# Changing a nanobody against ribosomal silencing factor RsfS

Target, RsfS from Spirochaetota: MSDAGTKQLVAEIARFITDHKGKDPVVIDVSEQAGWTDFFVVATVMSLGHLKGITRELWSFLKERNVEVFNRHKGVAGDGWELIDCGSIIIHLMSEELRDFYALEKLWHKGEKVDFLKVALEDKEPLV

Starting nanobody, numbered sequentially along the chain: EVQLVESGGGLVQAGGSLRLSCVASGIIPGLRYMAWYRQPPGNERDWVATIKRERITYADSVKGRFTVSRDNAKNTLYLQMNSLEPEDTATYYCWDMILDIWGQGTLVTVSS

Structure prediction before any mutation:
């Protein structure tokens, strides 16, 4: 069972990816099926340069929020799939080709898709 | 479609060694989120070892005797099993945690 703090964080990550031009991010709550993590975030990147750029910005974003990254030296950026392991959240930045081939959304279809835009909007405090 | 195929099982005397292979078809993220499980005859599937987050962990019952390694050029995960005991008799499975896929298993029988 994922908690509200993690759900808020995953929504912020998905919005960050959108803001940095990642395409079609999807958040899947896998906590009841996976047993070792709570959320997948899957998004499409347009090039290797784009992948590396989003990854670098995302590391800074996560550091600012004191989120530990367990595979800090990244996995598969050279073949178009970057996996960023935040423990309860696993981020998959993939080329369109690899995203279509592996179809993580279909593989984890019993997981609840999270409407991350609704979560992010509902939880923001007013500016002072 | 990605498949996992285990091999290397067989009959071995106690104290012997075997090396199991798990070959992945297709592209997998560096074989970095995988595990070995085993199912003794008539029993539930038990955890053996996991590789994830740049770390390898082992069940207490196999620690010091079993070693996980990988060869990314061959898309192969290995389980080196030394000092085998009759209690290690089981069908051994590999599991990819990201894709949530299992191999069909390979039978290991350790005789007294």
């Amino acid at each position: 069972m994922s908690d509200a703090g993690t759900k808020q964080l995953v929504a912020e990550i998905a919005r960050f990816i959108t803001d940095h031009k990642g395409k079609d991010p999807v958040v899947i709550d896998v906590s009841e099926q996976a047993g070792w993590t709570d959320f997948f975030v899957v998004a499409t990147v347009m090039s290797l340069g784009h992948l590396k750029g989003i990854t670098r910005e995302l590391w800074s974003f996560l550091k600012e929020r004191n989120v530990e990254v367990f595979n800090r030296h990244k996995g598969v950026a050279g073949d178009g799939w970057e996996l960023i392991d935040c423990g309860s959240i696993i981020i998959h930045l993939m080329s369109e080709e690899l995203r279509d081939f592996y179809a993580l959304e279909k593989l984890w279809h019993k997981g609840e898709k999270v409407d991350f835009l609704k979560v992010a909007l509902e939880d923001k405090e007013p500016l002072v | 479609e990605v498949q996992l195929v285990e091999s290397g099982g067989g009959l071995v005397q106690a104290g012997g060694s075997l090396r199991l292979s798990c070959v992945a078809s297709g592209i997998i993220p560096g074989l970095r989120y995988m595990a070995w499980y085993r199912q003794p005859p008539g029993n539930e599937r038990d955890w053996v070892a996991t590789i994830k987050r740049e770390r390898i962990t082992y069940a207490d019952s196999v620690k010091g005797r079993f070693t996980v390694s990988r060869d990314n050029a061959k898309n192969t995960l290995y389980l080196q099993m030394n000092s085998l005991e009759p209690e290690d008799t089981a069908t051994y499975y590999c599991w990819d945690m990201i894709l949530d896929i299992w191999g069909q298993g390979t039978l290991v029988t350790v005789s007294s």

All structures here are computer models, and the binding outcomes are predicted from them rather than measured.

## 1. What does I28P + D100Q, in CDR1 and CDR3, do to the starting design?

The predicted effect is strongly negative. Gln100 keeps aspartate's contact with target Trp108 and adds Leu107, while Pro28 reaches target Trp81. However, the pose shifts, and binder positions 27 and 28 lose their backbone hydrogen bonds to target Tyr102, with Gly26 forming one instead. This rearrangement may explain the cost.

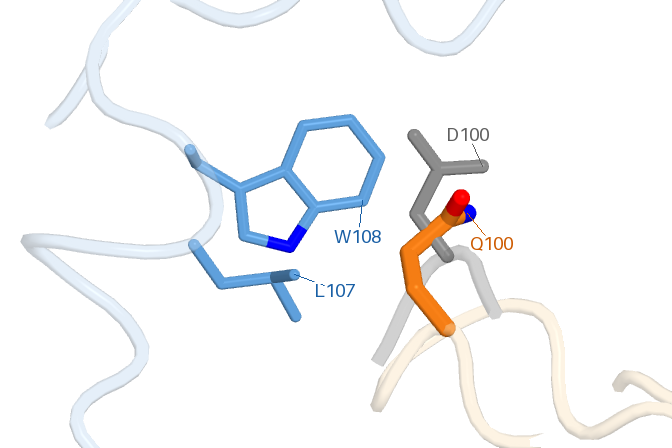
D100Q beside target Leu107 and Trp108, with the old side chain gray, the new one orange and target residues blue. Each close-up shows one of several predicted models, with close polar atoms joined by dashes; the discussion ignores those that don't recur across predictions.

## 2. How does the starting design respond to W95M + D100P in CDR3?

The pair is expected to hurt. Pro100 rests on target Trp108 as aspartate did, and Met95 loses only faint contacts with target Ala34 and Trp36. These differences explain little, though either change could disturb the loop's shape.

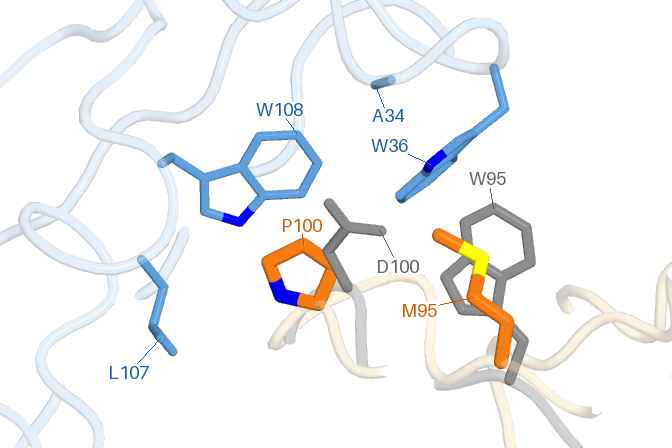
W95M + D100P with target Ala34, Trp36, Leu107 and Trp108.

## 3. What if the starting design takes R32I + R53H, in CDR1 and CDR2?

This variant is computed to be unfavorable. Binder Arg32 only grazed the target, but Arg53 formed a salt bridge with target Asp85, hydrogen-bonded to the Gly87 backbone and lay against Phe70. The shorter, mostly uncharged His53 touches only target Asn71. Leaving Asp85 without a positive partner is a plausible cause.

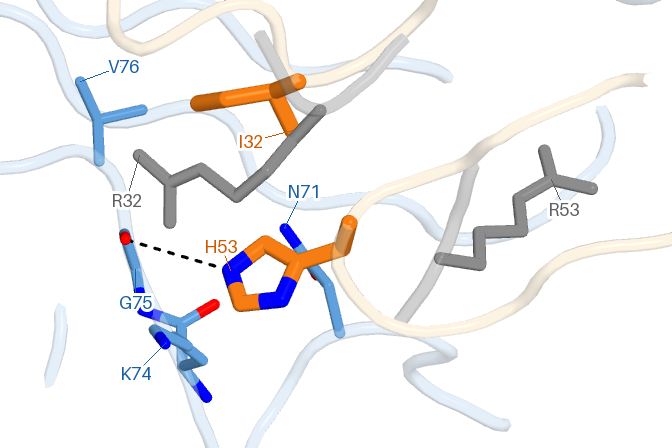
R32I + R53H near target Asn71, Lys74 and Val76, with the old binder overlaid on the new pose.

## 4. How does K52R + R53G in CDR2 compare with the starting design?

The predicted effect is positive, making this the best design so far. Gly53 gives up arginine's interactions, but Arg52 takes over the salt bridge to target Asp85. Where lysine merely brushed target Trp36, Arg52 lies against it and hydrogen-bonds to the backbones of Trp36 and Gly87. Arginine's broad charged tip can serve several partners, and it seems better placed at 52.

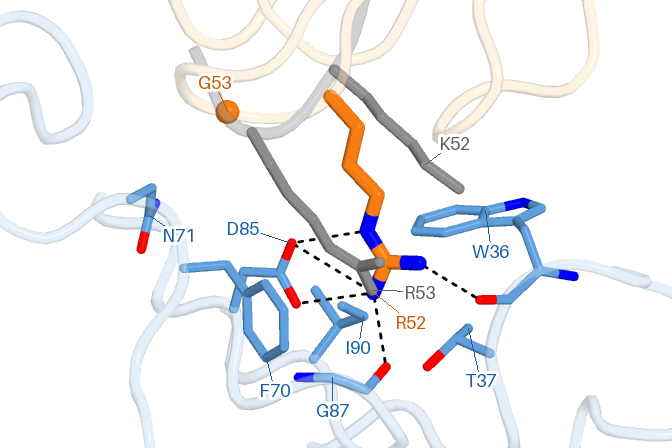
K52R + R53G among target Trp36, Phe70, Asp85 and Gly87.

## 5. What does R52G + I98P, in CDR2 and CDR3, do to variant 4?

It is expected to hurt badly, and no reliable binding arrangement emerges. Glycine cannot reproduce Arg52's polar network. Binder Ile98 had nestled among target Trp36, Trp81, Leu83, His92 and Leu104, with a backbone hydrogen bond to Trp108, and proline constrains that backbone. Either change could be responsible.

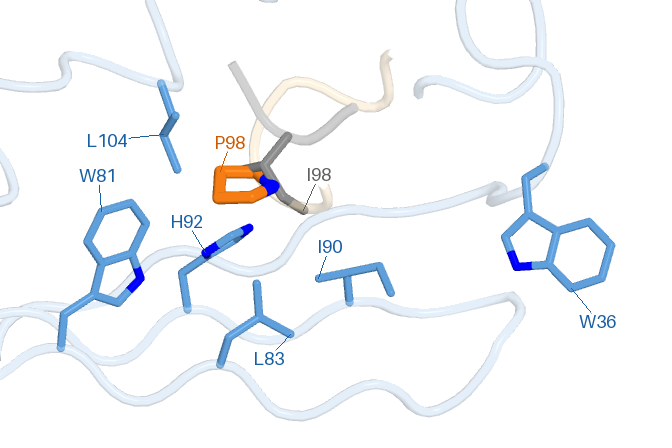
I98P with target Trp36, Trp81, Leu83, His92 and Leu104.

## 6. What happens when I28P + D100Q is made in variant 4?

Here the pair is computed to be favorable and is carried forward. Ile28 had no stable contact in this design, whereas Pro28 sets its nonpolar ring against target Trp81 and Tyr102. Gln100 stays on target Trp108, and its amide, unlike aspartate, can donate a hydrogen bond, which may explain a new one to the Leu107 backbone. The contrast with variant 1 suggests that these changes depend on how CDR2 is anchored.

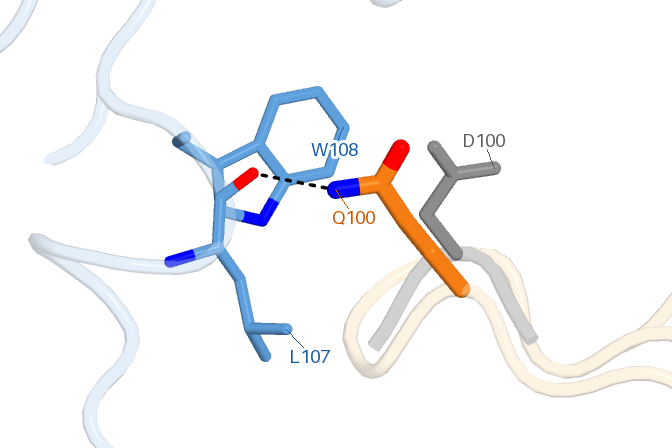
D100Q next to target Leu107 and Trp108.

## 7. How does variant 6 fare with I27P + P28K in CDR1?

The predicted effect is negative. Pro27 gains target Leu98 and Phe101, and both new residues make backbone hydrogen bonds to target Tyr102. Yet Lys28 loses proline's aromatic packing, and binder Ile98 slips off target Leu83. The extra hydrogen bonds apparently do not compensate.

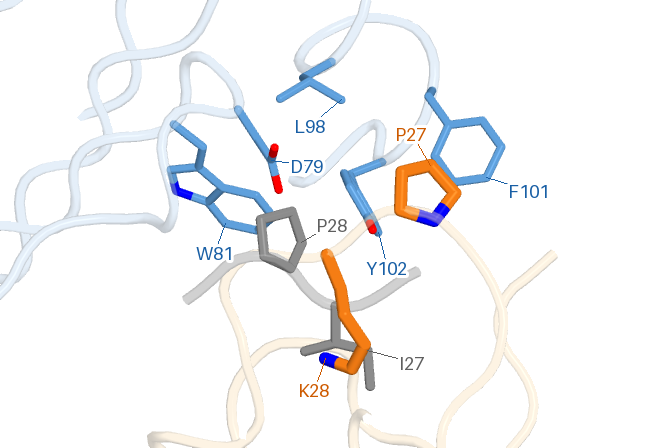
I27P + P28K with target Trp81, Leu98, Phe101 and Tyr102.

## 8. What does I27T + P28V at the same CDR1 positions do to variant 6?

This is computed to be highly unfavorable. Thr27 gains a backbone hydrogen bond to target Tyr102, but Val28 only skims that ring and misses Trp81. Binder Val2 also leaves target Phe101. Looser packing may contribute, though it hardly explains so large an effect.

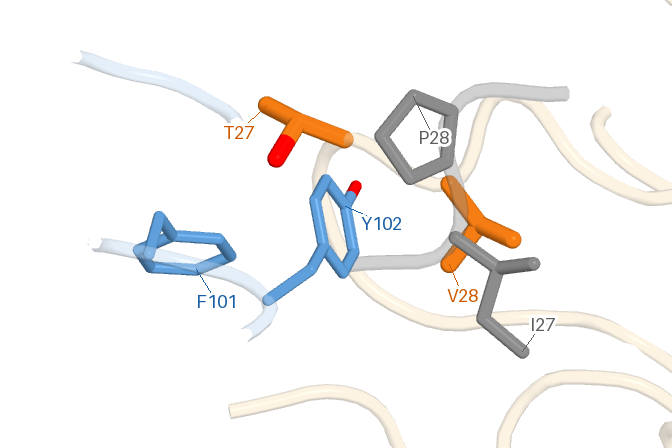
I27T + P28V near target Phe101 and Tyr102, with the old binder overlaid on the new pose.

## 9. What follows from Y33M + L99A, in CDR1 and CDR3 of variant 6?

The pair is expected to hurt considerably. Met33 keeps tyrosine's contacts with target Trp36 and Leu83 and adds Ile90, but loses the hydrogen bond to Asp85. Ala99 is too short to cover target Trp81 and Tyr102 as leucine did. That lost hydrophobic contact is a likely cost, although the changes are not tested separately.

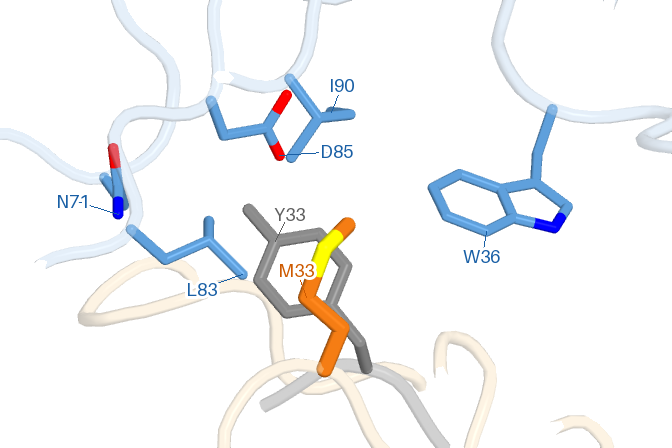
Y33M with target Trp36, Leu83, Asp85 and Ile90.

## 10. How does P28Y + Y33V in CDR1 affect variant 6?

The predicted effect is roughly neutral, so variant 6 stays. Tyr28 trades proline's packing for a backbone hydrogen bond to target Tyr102, and Val33 retains only target Trp36. Neighbors may compensate, as binder Pro29 settles on Tyr102 and binder Arg32 reaches Leu83 and the Trp81 backbone. Tyr33's bond to target Asp85 appears dispensable.

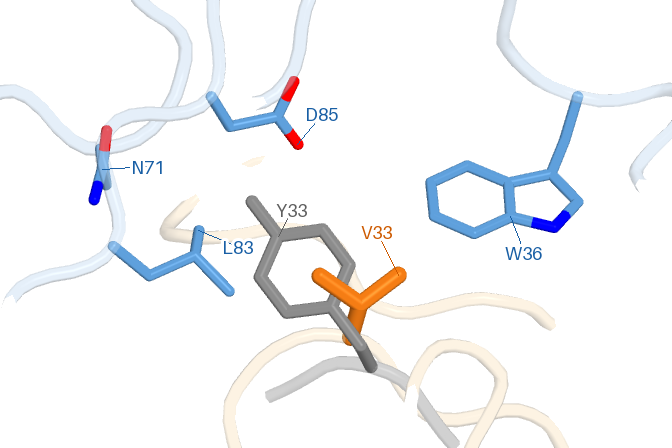
Y33V with target Trp36, Leu83 and Asp85.

## 11. What if variant 6 takes P28K + R52Y, in CDR1 and CDR2?

The predicted effect is severely negative, and the nanobody cannot be placed with confidence. Uncharged tyrosine cannot replace Arg52's salt bridge to target Asp85, while lysine removes the ring that sat on target Trp81 and Tyr102. Lys28 also appeared in unfavorable variant 7, so both changes are suspect.

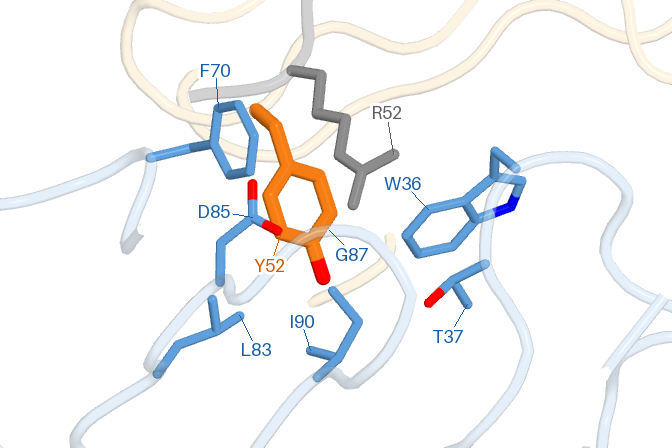
R52Y with target Trp36, Asp85 and Gly87.

## 12. How does variant 6 respond to P28G + Q100N, in CDR1 and CDR3?

It is expected to make little difference and is not kept. Gly28 hardly reaches target Trp81 and Tyr102. The shorter Asn100 stays on target Trp108 but loses the hydrogen bond to Leu107. New contacts from binder Trp95 to target Trp36, and binder Leu99 to Leu107, may offset these losses. Neither Pro28 nor Gln100 seems essential.

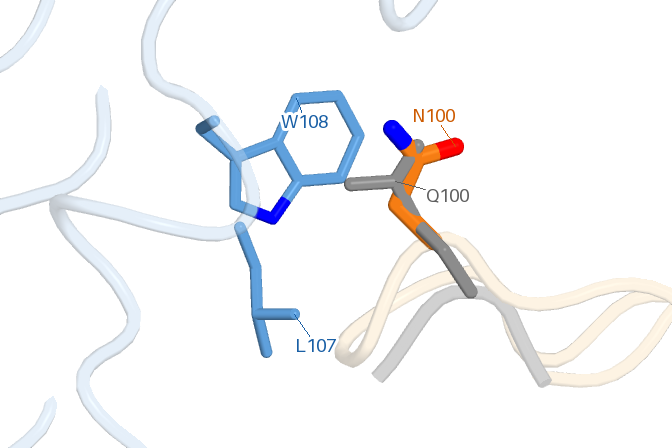
Q100N beside target Leu107 and Trp108.

## 13. What does I27F + R52I, in CDR1 and CDR2, do to variant 6?

The variant is computed to be very unfavorable. Phe27, like isoleucine, only brushes target Tyr102. Ile52 still touches target Trp36, but its hydrocarbon side chain cannot keep the Asp85 salt bridge or either hydrogen bond to the target backbone. This position probably needs polar chemistry as well as bulk.

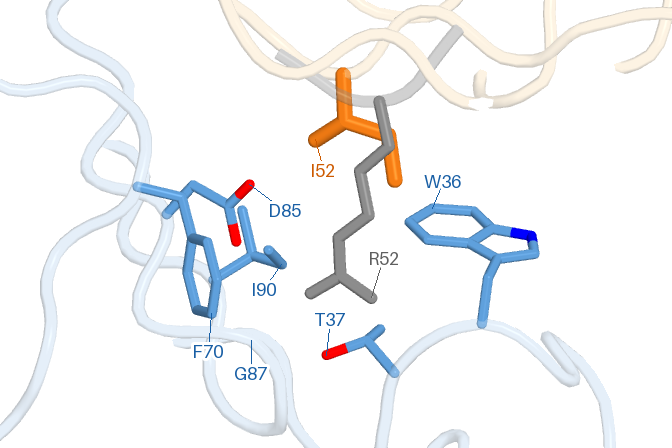
R52I with target Trp36, Asp85 and Gly87.

## 14. How does P28I + I98M, in CDR1 and CDR3, compare with variant 6?

These changes are expected to hurt a great deal. Ile28 loses proline's aromatic packing. Met98 keeps the backbone hydrogen bond to target Trp108 and gains Ile90, but loses Trp81 and Leu104. Branched isoleucine may fill this hydrophobic site better than flexible methionine, though position 28 could share the blame.

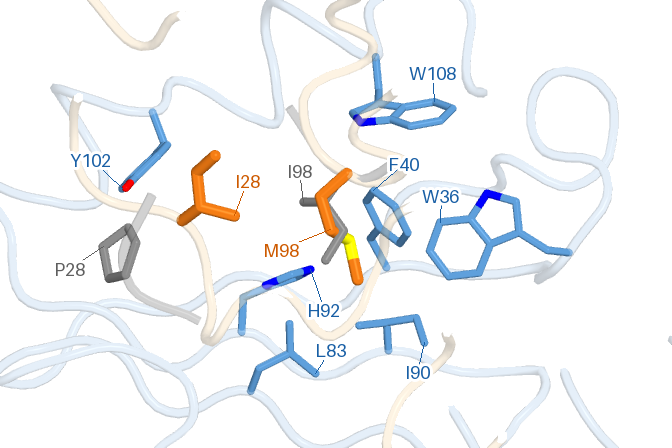
P28I + I98M with target Trp36, Leu83, Ile90, His92, Tyr102 and Trp108.

## 15. What happens to variant 6 with L31I + Y33P in CDR1?

The pair is expected to help, giving a new best design so far. Leu31 had no lasting contact, but Ile31 touches target His73 and forms a backbone hydrogen bond to Asn71. Pro33 keeps target Trp36 and Leu83 while giving up Asp85. Binder Arg52 and Glu54 now engage target Phe70, although binder Gln100 loses its bond to Leu107. A compact, rigid residue at 33 may let this target loop come closer.

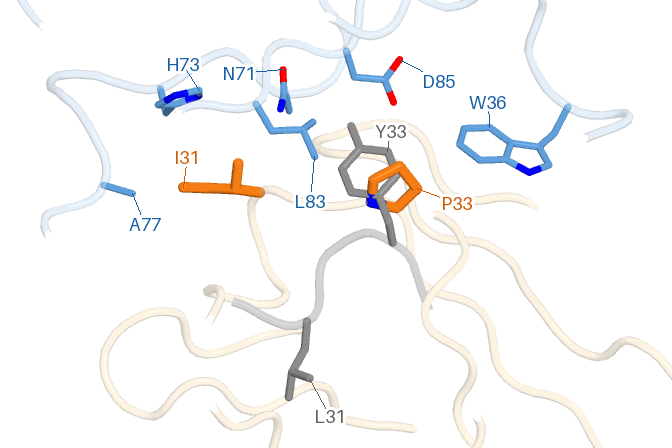
L31I + Y33P with target Trp36, Asn71, His73, Leu83 and Asp85.

## 16. How does variant 15 fare with I31L + Q100N, in CDR1 and CDR3?

The predicted effect is negligible, and variant 15 remains. Leu31 touches target Asn71 but loses the hydrogen bond and His73, while Asn100 only grazes target Trp108. Binder Val2, Gly26 and Pro28 gain contacts that may compensate. This hints that Pro33 matters more than Ile31, without proving it.

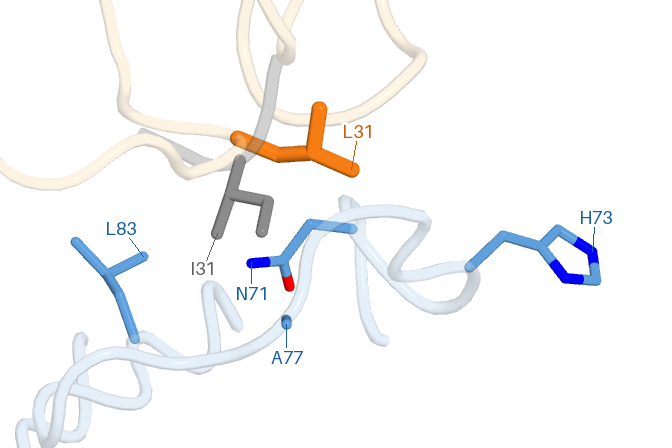
I31L with target Asn71, His73, Ala77 and Leu83.

## 17. What does G26R + L99I, in CDR1 and CDR3, do to variant 15?

It is computed to be about neutral and is not carried forward. Arg26 adds a hydrogen bond to target Tyr102 through its backbone, so that bond makes no use of the new charge. Ile99 covers target Trp81 and Tyr102 as leucine did, suggesting that either bulky aliphatic side chain fits.

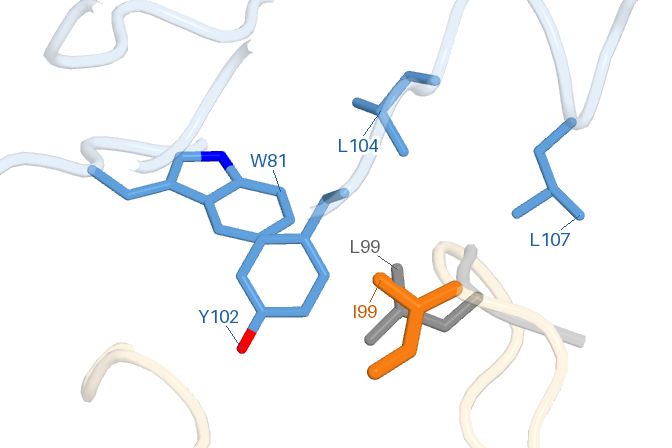
L99I with target Trp81, Tyr102, Leu104 and Leu107.

## 18. What follows from I27V + M97Y, in CDR1 and CDR3 of variant 15?

The predicted effect is sharply negative. The smaller Val27 loses target Trp81. Tyr97 leaves methionine's partner, target Trp36, for Leu83, Asp85 and Ile90, and hydrogen-bonds to Asp85. The nanobody binds in a different pose, so the larger ring may be displacing the existing fit.

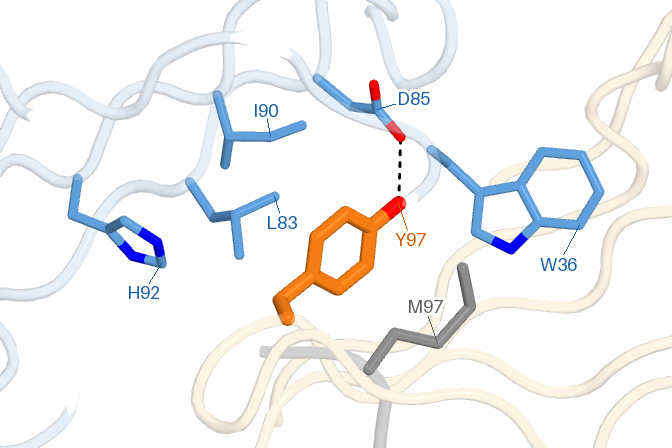
M97Y with target Trp36, Leu83, Asp85 and Ile90.

## What the target wants from a binder

The best design overall is variant 15, which carries I28P + L31I + Y33P + K52R + R53G + D100Q. It is computed to be far more favorable than the start, with a confidently modeled interface.

Final sequence: EVQLVESGGGLVQAGGSLRLSCVASGIPPGIRPMAWYRQPPGNERDWVATIRGERITYADSVKGRFTVSRDNAKNTLYLQMNSLEPEDTATYYCWDMILQIWGQGTLVTVSS

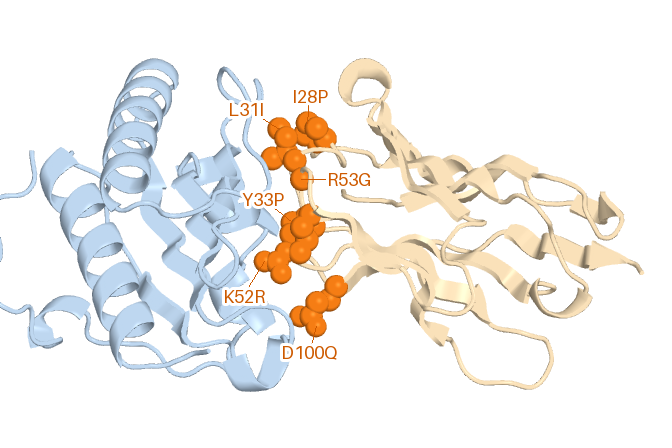
The whole final complex, with the target pale blue, the binder pale orange and side chains that differ from the start as orange spheres.

Because every variant pairs two changes, preferences at single positions are inferences. The predictions favor a hydrophobic CDR3. Binder Ile98 sits among target Trp36, Phe40, Trp81, Leu83, His92 and Leu104, with its backbone bonded to Trp108. Beside it, Met97 covers target Trp36, and leucine or isoleucine at 99 covers target Trp81 and Tyr102.

They also favor arginine at binder position 52, alongside Gly53, to pair with target Asp85 and bond to the Trp36 and Gly87 backbones. In CDR1, compact Pro33 suits target Trp36 and Leu83, and Ile27 is worth keeping against Trp81. Binder positions 26, 31 and 100 appear more tolerant, while the preference at 28 depends on its surroundings.

The predictions argue against replacing binder Arg52 or Ile98, shrinking Leu99 to alanine, or putting tyrosine at 97. They also warn against trading hydrophobic packing for extra backbone hydrogen bonds to target Tyr102.